Scientist: Here is our starting point, a nanobody against a stress-response A/B barrel domain-containing protein from Bacteroidota.
Target: MKEEPVRHIVVLKFKDGASKEKVQQITDAFASLERKIPGITSFEHGVNNSQENLNKGFTHVFMVTFENIKARDAYLPHPEHQKFVELLTGSGILEDLFVVDFSLKLKK
Starting nanobody: QVQLQESGGGLVQPGGSLRLSCAASGSIRGFYLMGWYRQAPGKQREQVATINFNGILRYADSVKGRFTISRDNAKNTVYLQMNSLKPEDTAVYYCNAIYTDYNGVTRMSWGQGTQVTVSS

In silico complex, binder last:
């Protein structure tokens, strides 16, 4: 039985003057969740390079792919995810974030 | 956008108590995490206490047993009861919320902060 994967997109806005070292620390910690939390099938990230100036100050994009909705739902309360969220919000450099999720529609 | 309004800060003597409130208003379907953070002059902002969507509470070691976070879902308000206050607790206290809006987007907001000063 096939279940649709879920894309979990996290977009971060850092405060002016945020150190590159701290941003890298957050990036590495986020990436490490793939090894610590079951059900993650890929982790991809990058820095905004759109020229349209519609990013509203958000610069760093992370996309976590879960094998299905159940894996995504288990991720949210997972202790390693909670530790990451606390690192992120307690870092002193995070100004804002937004998150969108969607189920990947598979055509035959 | 969700607005967070802190209140309840002030000047208090060591050993005293204060209760901070953070009222959230705006497009809120639910909260993933709400919490209190503080920043003393010349120091980095640090987590003080959080409450997640399952009601799980977490505290910084420096405040365990003295501070209590609570939430009133009907009022979209989070509280920080601060007892046995010490000069080391002097800081600007900020409310933070990670929430889902009516469009289903998870977002974050910071409050403007409220000053807590503990001195004799």
């Amino acid at each position: 039985m096939k279940e649709e994967p879920v894309r979990h997109i996290v977009v971060l806005k850092f405060k002016d003057g945020a150190s590159k070292e701290k941003v890298q620390q957050i990036t590495d910690a986020f990436a490490s969740l793939e090894r610590k939390i079951p059900g993650i099938t890929s982790f991809e990230h990058g820095v905004n390079n759109s020229q349209e100036n519609l990013n509203k100050g958000f610069t760093h994009v992370f996309m976590v792919t879960f094998e299905n909705i159940k894996a995504r739902d288990a991720y949210l309360p997972h202790p390693e995810h909670q530790k990451f969220v606390e690192l992120l919000t307690g870092s002193g450099i995070l100004e804002d974030l937004f998150v969108v999720d969607f189920s990947l529609k598979l055509k035959k | 956008q969700v607005q967070l309004q802190e209140s309840g800060g002030g000047l208090v003597q060591p050993g005293g108590s204060l209760r901070l409130s953070c009222a959230a208003s705006g497009s809120i379907r639910g909260f993933y995490l709400m919490g209190w953070y503080r920043q003393a002059p010349g120091k980095q902002r640090e987590q003080v206490a959080t409450i997640n969507f399952n009601g799980i509470l977490r505290y910084a070691d420096s405040v365990k047993g003295r501070f209590t976070i609570s939430r009133d879902n009907a009022k979209n308000t989070v509280y920080l009861q601060m007892n046995s206050l010490k000069p080391e607790d002097t800081a600007v206290y900020y409310c933070n919320a990670i929430y889902t809006d009516y469009n289903g987007v998870t977002r974050m907001s910071w409050g403007q902060g409220t000053q807590v000063t503990v001195s004799s």
How does it sit?

Colleague: A caution first: the poses and the effects on binding we discuss are all computer predictions, and nothing has been measured in a lab. Numbering simply counts along each chain, not by an antibody scheme.

In the model, CDR3 runs beside a target strand. Binder Thr106 pairs backbone to backbone with target Val99, Val105 rests on target Phe98 and Val100, and Met108 covers target Leu94, Asp96 and Leu97. CDR1 and CDR2 face the target's helical side. Binder Tyr32 reaches target Leu76, His81 and Val85, Phe53 sits against target Leu76 and Pro77, and Arg58 forms a salt bridge with target Glu86. One blemish is binder Arg45, close to target Lys15, with like charges.

Scientist: I'm thinking about Y32F, N52V, V105D and R107K together for the binder. Worth it?

Colleague: Probably not; binding is predicted to fall far. The model finds no dependable placement for this mutant, so there are no new contacts to read. Before the changes, Tyr32 hydrogen-bonds to target His81 and the backbone of Leu76, and Val105 lies on target Phe98 and Val100, while Asn52 and Arg107 make only slight contact. A likely problem is Asp105, which puts a charge against a greasy patch, though the four changes can't be separated. The working design stays as it is.

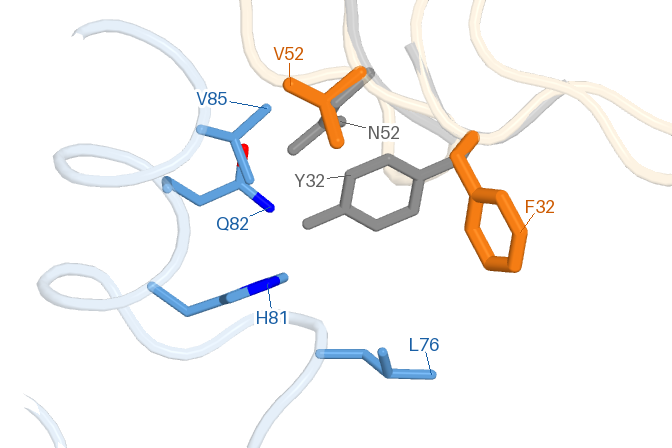
Y32F and N52V laid onto the earlier design's pose, old side chains gray and new ones orange, with target Leu76, His81, Gln82 and Val85 in blue. Each close-up shows one of several predicted models, with close polar atoms joined by dashes; only those that persist from model to model count as bonds in the text.

Scientist: If we swap in the L33W, R58N, T106V variant, does the binder hold onto the target any differently?

Colleague: Yes, it is predicted to hold on better. Leu33 only grazes target Val85, whereas Trp33 lies against both Val85 and Glu86. Asn58 gives up the salt bridge to Glu86 but keeps a hydrogen bond to it. Val106 preserves the backbone pairing with target Val99 and the contact there. Tyr32 loses its contact with Val85. The broad aromatic surface of Trp33 may be what helps, but the changes came together. This mutant becomes the working design.

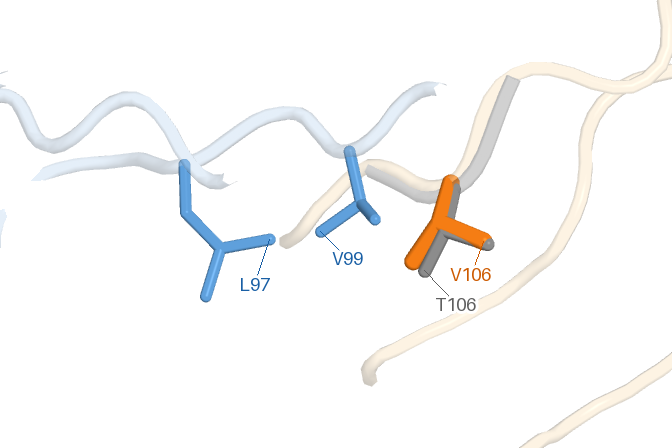
T106V, old side chain gray and new one orange, beside target Leu97 and Val99 in blue.

Scientist: Evaluate N96L on its own: better binder, worse binder, or equivalent?

Colleague: Better binder, by prediction, and here the credit is clear because nothing else changes. Asn96 in CDR3 just brushes target Thr89; Leu96 settles against it. A larger, nonpolar side chain probably fills that spot better than a polar amide. N96L joins the working design.

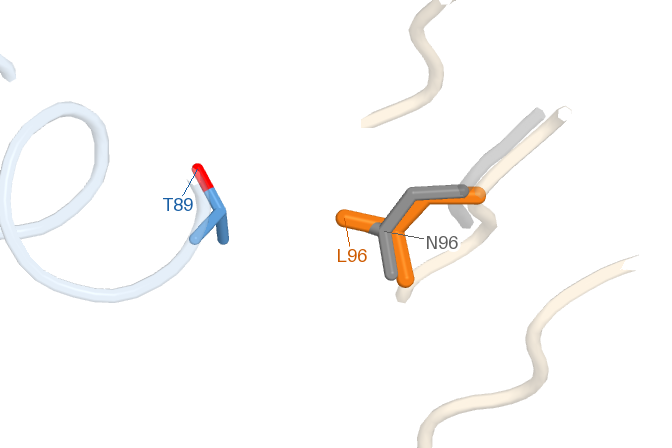
N96L, old side chain gray and new one orange, beside target Thr89 in blue.

Scientist: Say what Y32W, I98L and V106P do to the interaction with the target.

Colleague: They are expected to loosen it badly, and the model can't settle on a pose. What's at stake is Tyr32's hydrogen bonds to target His81, Gln82 and the backbone of Leu76, Ile98's light contact with Val85, Thr89 and Leu97, and residue 106's backbone pairing with Val99. Proline is a poor fit for backbone pairing, so V106P is a plausible culprit, not a proven one. We keep the working design.

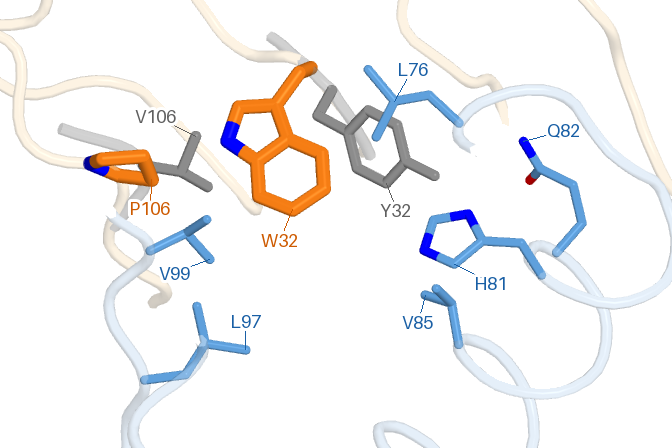
Y32W and V106P, old side chains gray and new ones orange, with target Leu76, His81, Gln82, Val85, Leu97 and Val99 in blue.

Scientist: Can I order W33Y, F53V, L96I and V106E without worrying about losing binding?

Colleague: No, binding likely drops a long way in the predictions. Yet much of the contact survives: Tyr33 still covers target Val85 and Glu86 and adds a hydrogen bond to Thr89, Ile96 still rests on Thr89, and Glu106 keeps the pairing with Val99. The clear loss is at 53, where Phe covers target Leu76 and Pro77 and Val reaches nothing steadily, perhaps because it is smaller. Hydrogen bonds from Tyr32 to Gln82, Asn58 to Glu86 and Trp110 to the backbone of Leu94 also go. The mutant is dropped.

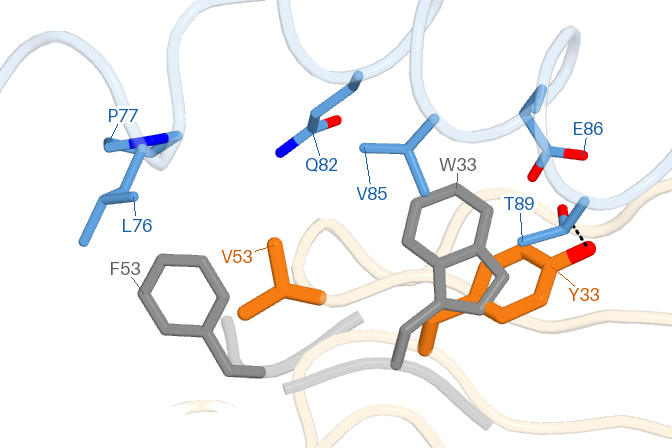
W33Y and F53V, old side chains gray and new ones orange, with target Leu76, Pro77, Gln82, Val85, Glu86 and Thr89 in blue.

Scientist: Is Y32K, N52M, N58A, I98F an upgrade?

Colleague: No, a steep downgrade is predicted. Lys32 finds no lasting partner, so Tyr32's hydrogen bonds vanish. Ala58 can't replace Asn58's side-chain hydrogen bond to target Glu86. Met52 trades a hydrogen bond to Gln82 for contact with Pro77 and Gln82, and Phe98 presses more fully on Val85, Thr89 and Leu97. That added greasy contact apparently doesn't make up for the lost polar ones. Trp33 also leaves Glu86, and Phe53 leaves Pro77. The working design stands.

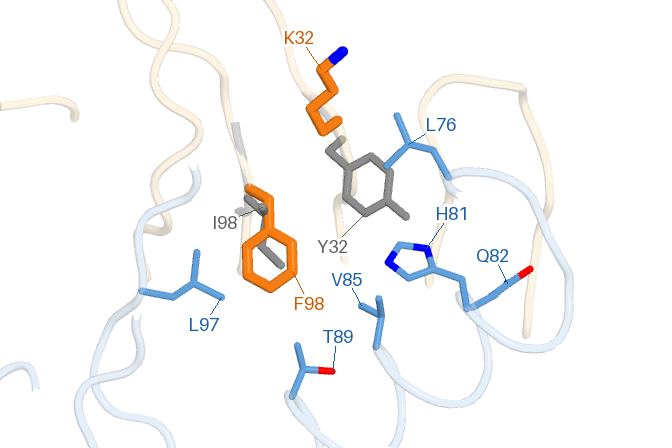
Y32K and I98F, old side chains gray and new ones orange, with target Leu76, His81, Gln82, Val85, Thr89 and Leu97 in blue.

Scientist: Now I'm thinking about L96S, I98M, V105L and R107I for the binder. Worth it?

Colleague: Probably not; a large fall in binding is predicted, again without a trustworthy pose. Leu96 sits on target Thr89 and Val105 on Val100, while Ile98 and Arg107 touch only lightly. Ser96 is small and polar, so it likely gives up the nonpolar contact at Thr89. The other three can't be judged separately. No change to the working design.

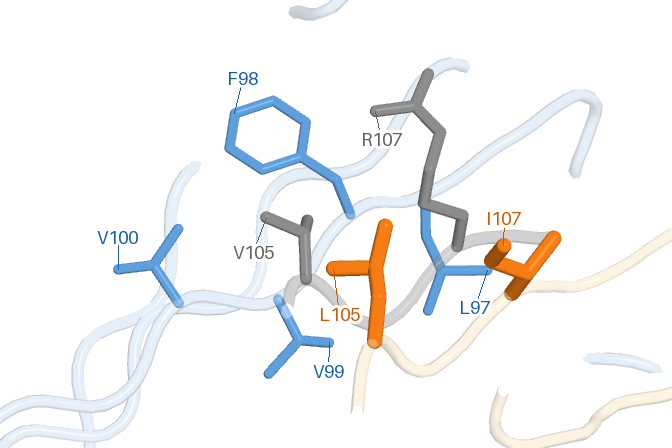
V105L and R107I, old side chains gray and new ones orange, with target Leu97, Phe98, Val99 and Val100 in blue.

Scientist: If we swap in the Y32M, N58R, I98S variant, does the binder hold on any differently?

Colleague: Yes, it is predicted to lose hold, plainly though less drastically than some. The binder shifts to a different pose, so comparing contacts residue by residue is risky. In that pose Met32 and Ser98 have no steady partner, and Arg58 lies near target Arg72 instead of hydrogen-bonding to Glu86. Two positive charges side by side should be unfavorable. We don't carry it forward.

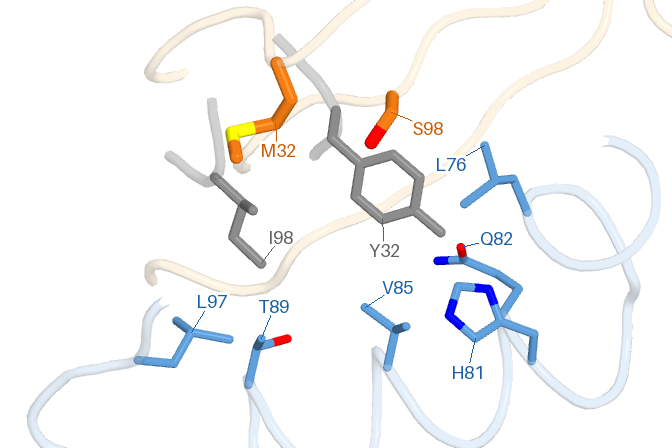
Y32M and I98S, old side chains gray and new ones orange, with target Leu76, His81, Gln82, Val85, Thr89 and Leu97 in blue.

Scientist: Evaluate Y32E, N58D, I98T and V106G: better binder, worse binder, or equivalent?

Colleague: Worse binder, and by a wide margin, in the predictions. No reliable pose emerges. Asn58 hydrogen-bonds to target Glu86, and Asp58 would set a negative charge facing another, a likely source of repulsion. Tyr32's polar contacts, Ile98's light touch and Val106's place beside Val99 are all disturbed at once too, so blame can't be assigned. The working design is unchanged.

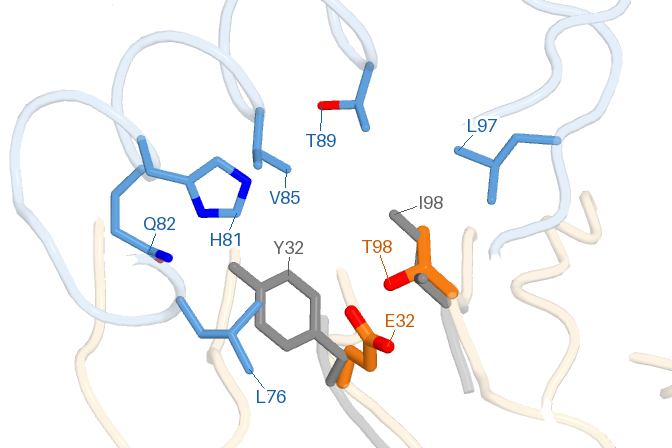
Y32E and I98T laid onto the earlier design's pose, old side chains gray and new ones orange, with target Leu76, His81, Gln82, Val85, Thr89 and Leu97 in blue.

Scientist: Say what F53L, N58Y, I98V and V105L do to the interaction.

Colleague: They are predicted to loosen it greatly. Leu53 itself looks fine: it still covers target Leu76 and Pro77, and its backbone gains a hydrogen bond to Gln82. Trp33 gains contact with Thr89 as well. But Tyr58 merely skims Glu86 without Asn58's hydrogen bond, Leu105 has a weaker grip on Val100 than Val105 had, and Val98 touches only Thr89. Tyr32 and Asn52 also lose hydrogen bonds to Gln82, and Tyr32 its bond to the backbone of Leu76. The losses seem to outweigh the gains. We stay put.

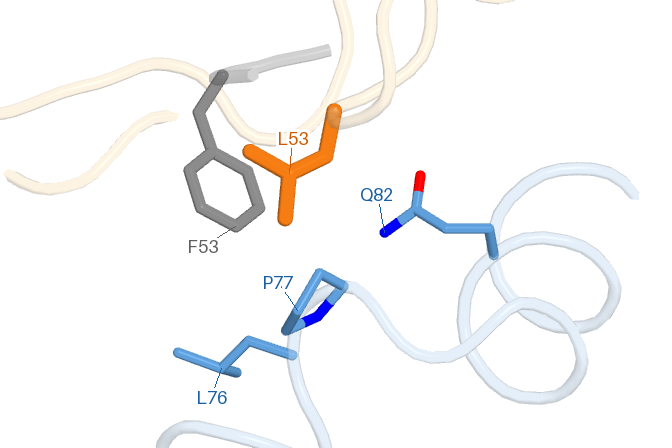
F53L, old side chain gray and new one orange, with target Leu76, Pro77 and Gln82 in blue.

Scientist: Can I order R29E, G30N, F53I and T100D without worrying about losing binding?

Colleague: Yes, binding should improve, according to the predictions. Ile53 shifts from target Leu76 and Pro77 to Pro77 and Gln82. Around it, Asn54 gains a hydrogen bond to the backbone of Pro77, Gln47 gains one to Glu86, and Asn52 rests on Gln82. In exchange, Tyr32 loses its contacts with Leu76 and His81. Positions 29, 30 and 100 have no steady target contact before or after, so the contacts don't show what, if anything, they add. All four changes enter the working design.

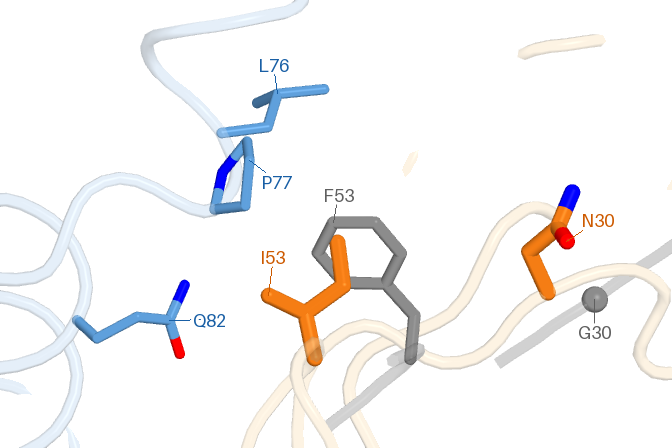
G30N and F53I, old side chains gray and new ones orange, with target Leu76, Pro77 and Gln82 in blue.

Scientist: Is N52H, N54I, M108V an upgrade?

Colleague: No, a severe downgrade is predicted, with no pose to rely on. Asn54's side chain bonds to the backbone of target Pro77, and isoleucine's can't form a hydrogen bond. Met108 spans target Leu94, Glu95, Asp96 and Leu97, which the shorter valine may not cover. Asn52's contact with Gln82 is also put at risk, and nothing isolates one change. The working design holds.

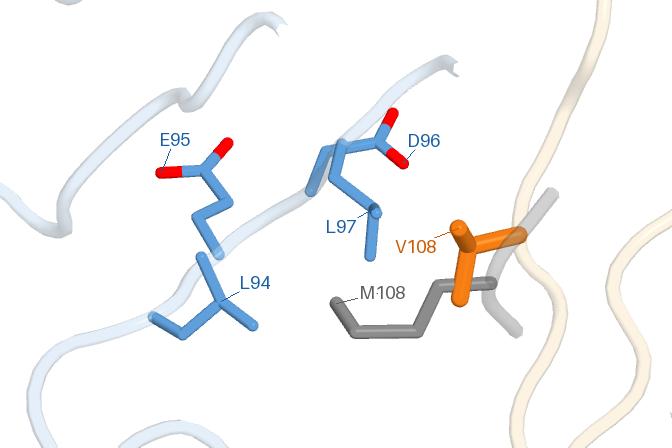
M108V, old side chain gray and new one orange, with target Leu94, Glu95, Asp96 and Leu97 in blue.

Scientist: I'm thinking about L96P, I98T and V105I. Worth it?

Colleague: Probably not; binding is predicted to fall sharply, and the pose is unresolved. The changes touch Leu96 on target Thr89, Ile98 near Val85, Thr89 and Leu97, and Val105 on Phe98 and Val100. Proline's rigidity may upset the CDR3 loop, but that is only a guess with three changes at once. The mutant is set aside.

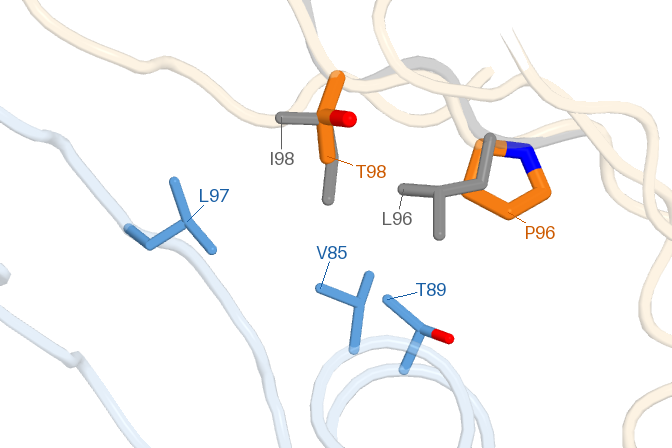
L96P and I98T laid onto the earlier design's pose, old side chains gray and new ones orange, with target Val85, Thr89 and Leu97 in blue.

Scientist: If we swap in the W33L, I53R, N58R, V106T variant, does the binder hold on any differently?

Colleague: Yes, it is predicted to lose much of its hold. Arg58 regains a salt bridge with target Glu86, Thr106 keeps the pairing with Val99, and Tyr32 recovers hydrogen bonds to His81 and the backbone of Leu76. Against that, Leu33 only skims Val85 and Thr89 where Trp33 had firm contact, and Arg53 leaves Pro77 and Gln82 altogether. The hydrogen bonds from Gln47 and Asn54 go too. Losing nonpolar cover at 33 and 53 probably costs more than the salt bridge returns. We keep what we have.

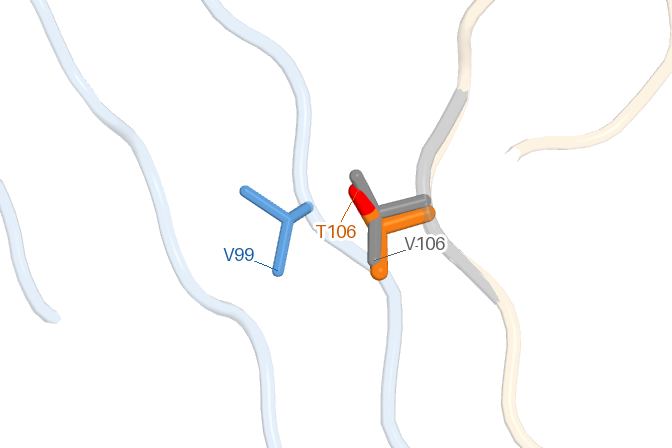
V106T, old side chain gray and new one orange, beside target Val99 in blue.

Scientist: Evaluate the same set with serine at 53: W33L, I53S, N58R, V106T. Better binder, worse binder, or equivalent?

Colleague: Worse binder, again by a large predicted margin. Ser53, small and polar, finds no steady contact either, and Leu33 just brushes target Val85. Arg58's salt bridge with Glu86 and Thr106's pairing with Val99 are both present, but Gln47's hydrogen bond to Glu86 is lost. So arginine's charge at 53 can't be the whole explanation for the previous mutant. The working design remains.

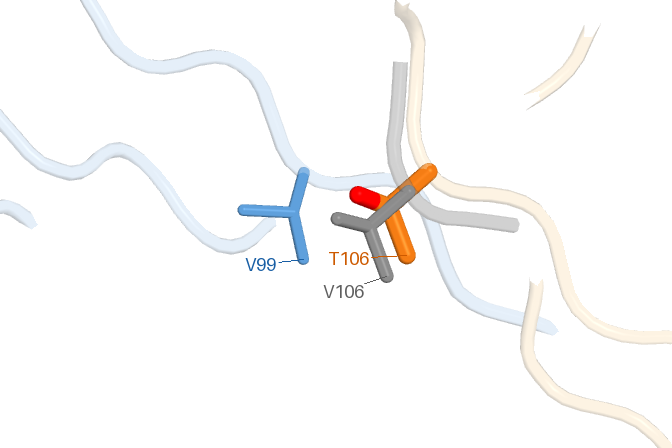
V106T in the variant with I53S, old side chain gray and new one orange, beside target Val99 in blue.

Scientist: Say what W33E, N52L, I53Y and L96H do to the interaction.

Colleague: They are predicted to loosen it severely, with no settled pose. Trp33 covers target Val85 and Glu86 and hydrogen-bonds to Thr89; Glu33 would bring a negative charge toward Glu86, which likely repels it. Asn52, Ile53 and Leu96 lose their established places in the same step, so the damage can't be divided up. The working design is not replaced.

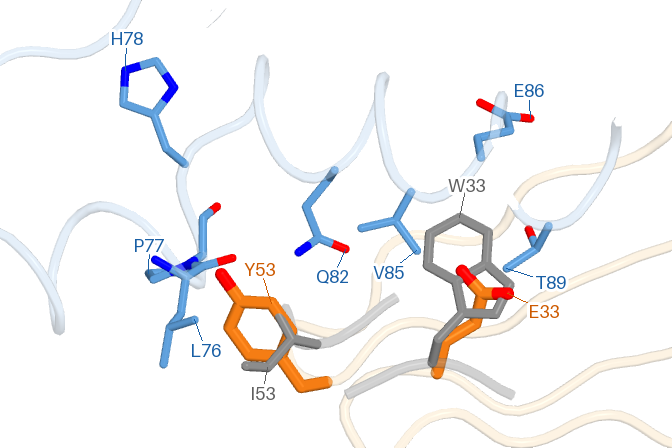
W33E and I53Y laid onto the earlier design's pose, old side chains gray and new ones orange, with target Leu76, Pro77, His78, Gln82, Val85, Glu86 and Thr89 in blue.

Scientist: So where does that leave us?

Colleague: The overall best is the mutant that brought in R29E, G30N, F53I and T100D, on top of L33W, R58N, T106V and N96L. It is predicted to bind far better than the start, with a confident modelled interface.
Final nanobody: QVQLQESGGGLVQPGGSLRLSCAASGSIENFYWMGWYRQAPGKQREQVATININGILNYADSVKGRFTISRDNAKNTVYLQMNSLKPEDTAVYYCLAIYDDYNGVVRMSWGQGTQVTVSS

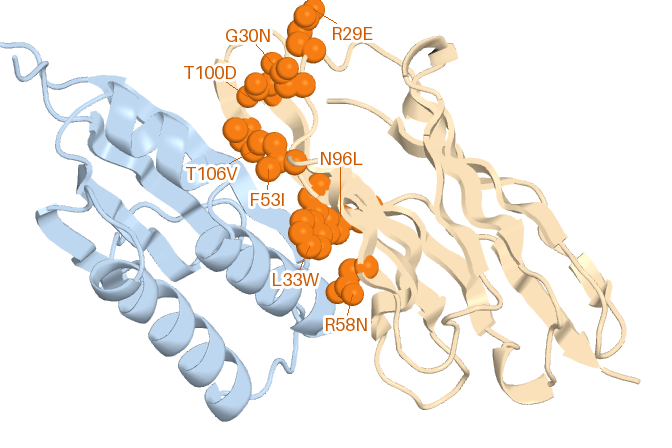
The whole final complex, target pale blue and binder pale orange, with the side chains that differ from the start as orange spheres.

Scientist: What does this target want from a binder?

Colleague: The predictions favor nonpolar cover over the helical side, with a few well-placed polar contacts. Leucine at 96, against target Thr89, is the best-supported choice, since it was tested alone. Tryptophan at 33 suits Val85, Glu86 and Thr89; tyrosine kept much of that contact, but only within a losing set. At 53, isoleucine works beside Pro77 and Gln82, while valine, arginine and serine all lost touch.

For polar contacts, keep asparagine at 58 for Glu86 and at 54 for the backbone of Pro77. Arginine at 58 can form a salt bridge, but that didn't rescue the sets carrying it. Along the strand, keep valine at 105 and methionine at 108, and protect the backbone pairing at 106, where valine serves well and threonine also keeps the pairing.

Avoid negative charge facing Glu86, charge against Phe98 and Val100, and proline in CDR3. Tyr32 is less certain: every replacement came in a losing set, yet the best design shows no steady contact there. Most of these lessons come from grouped changes, so treat them as leads to test one at a time.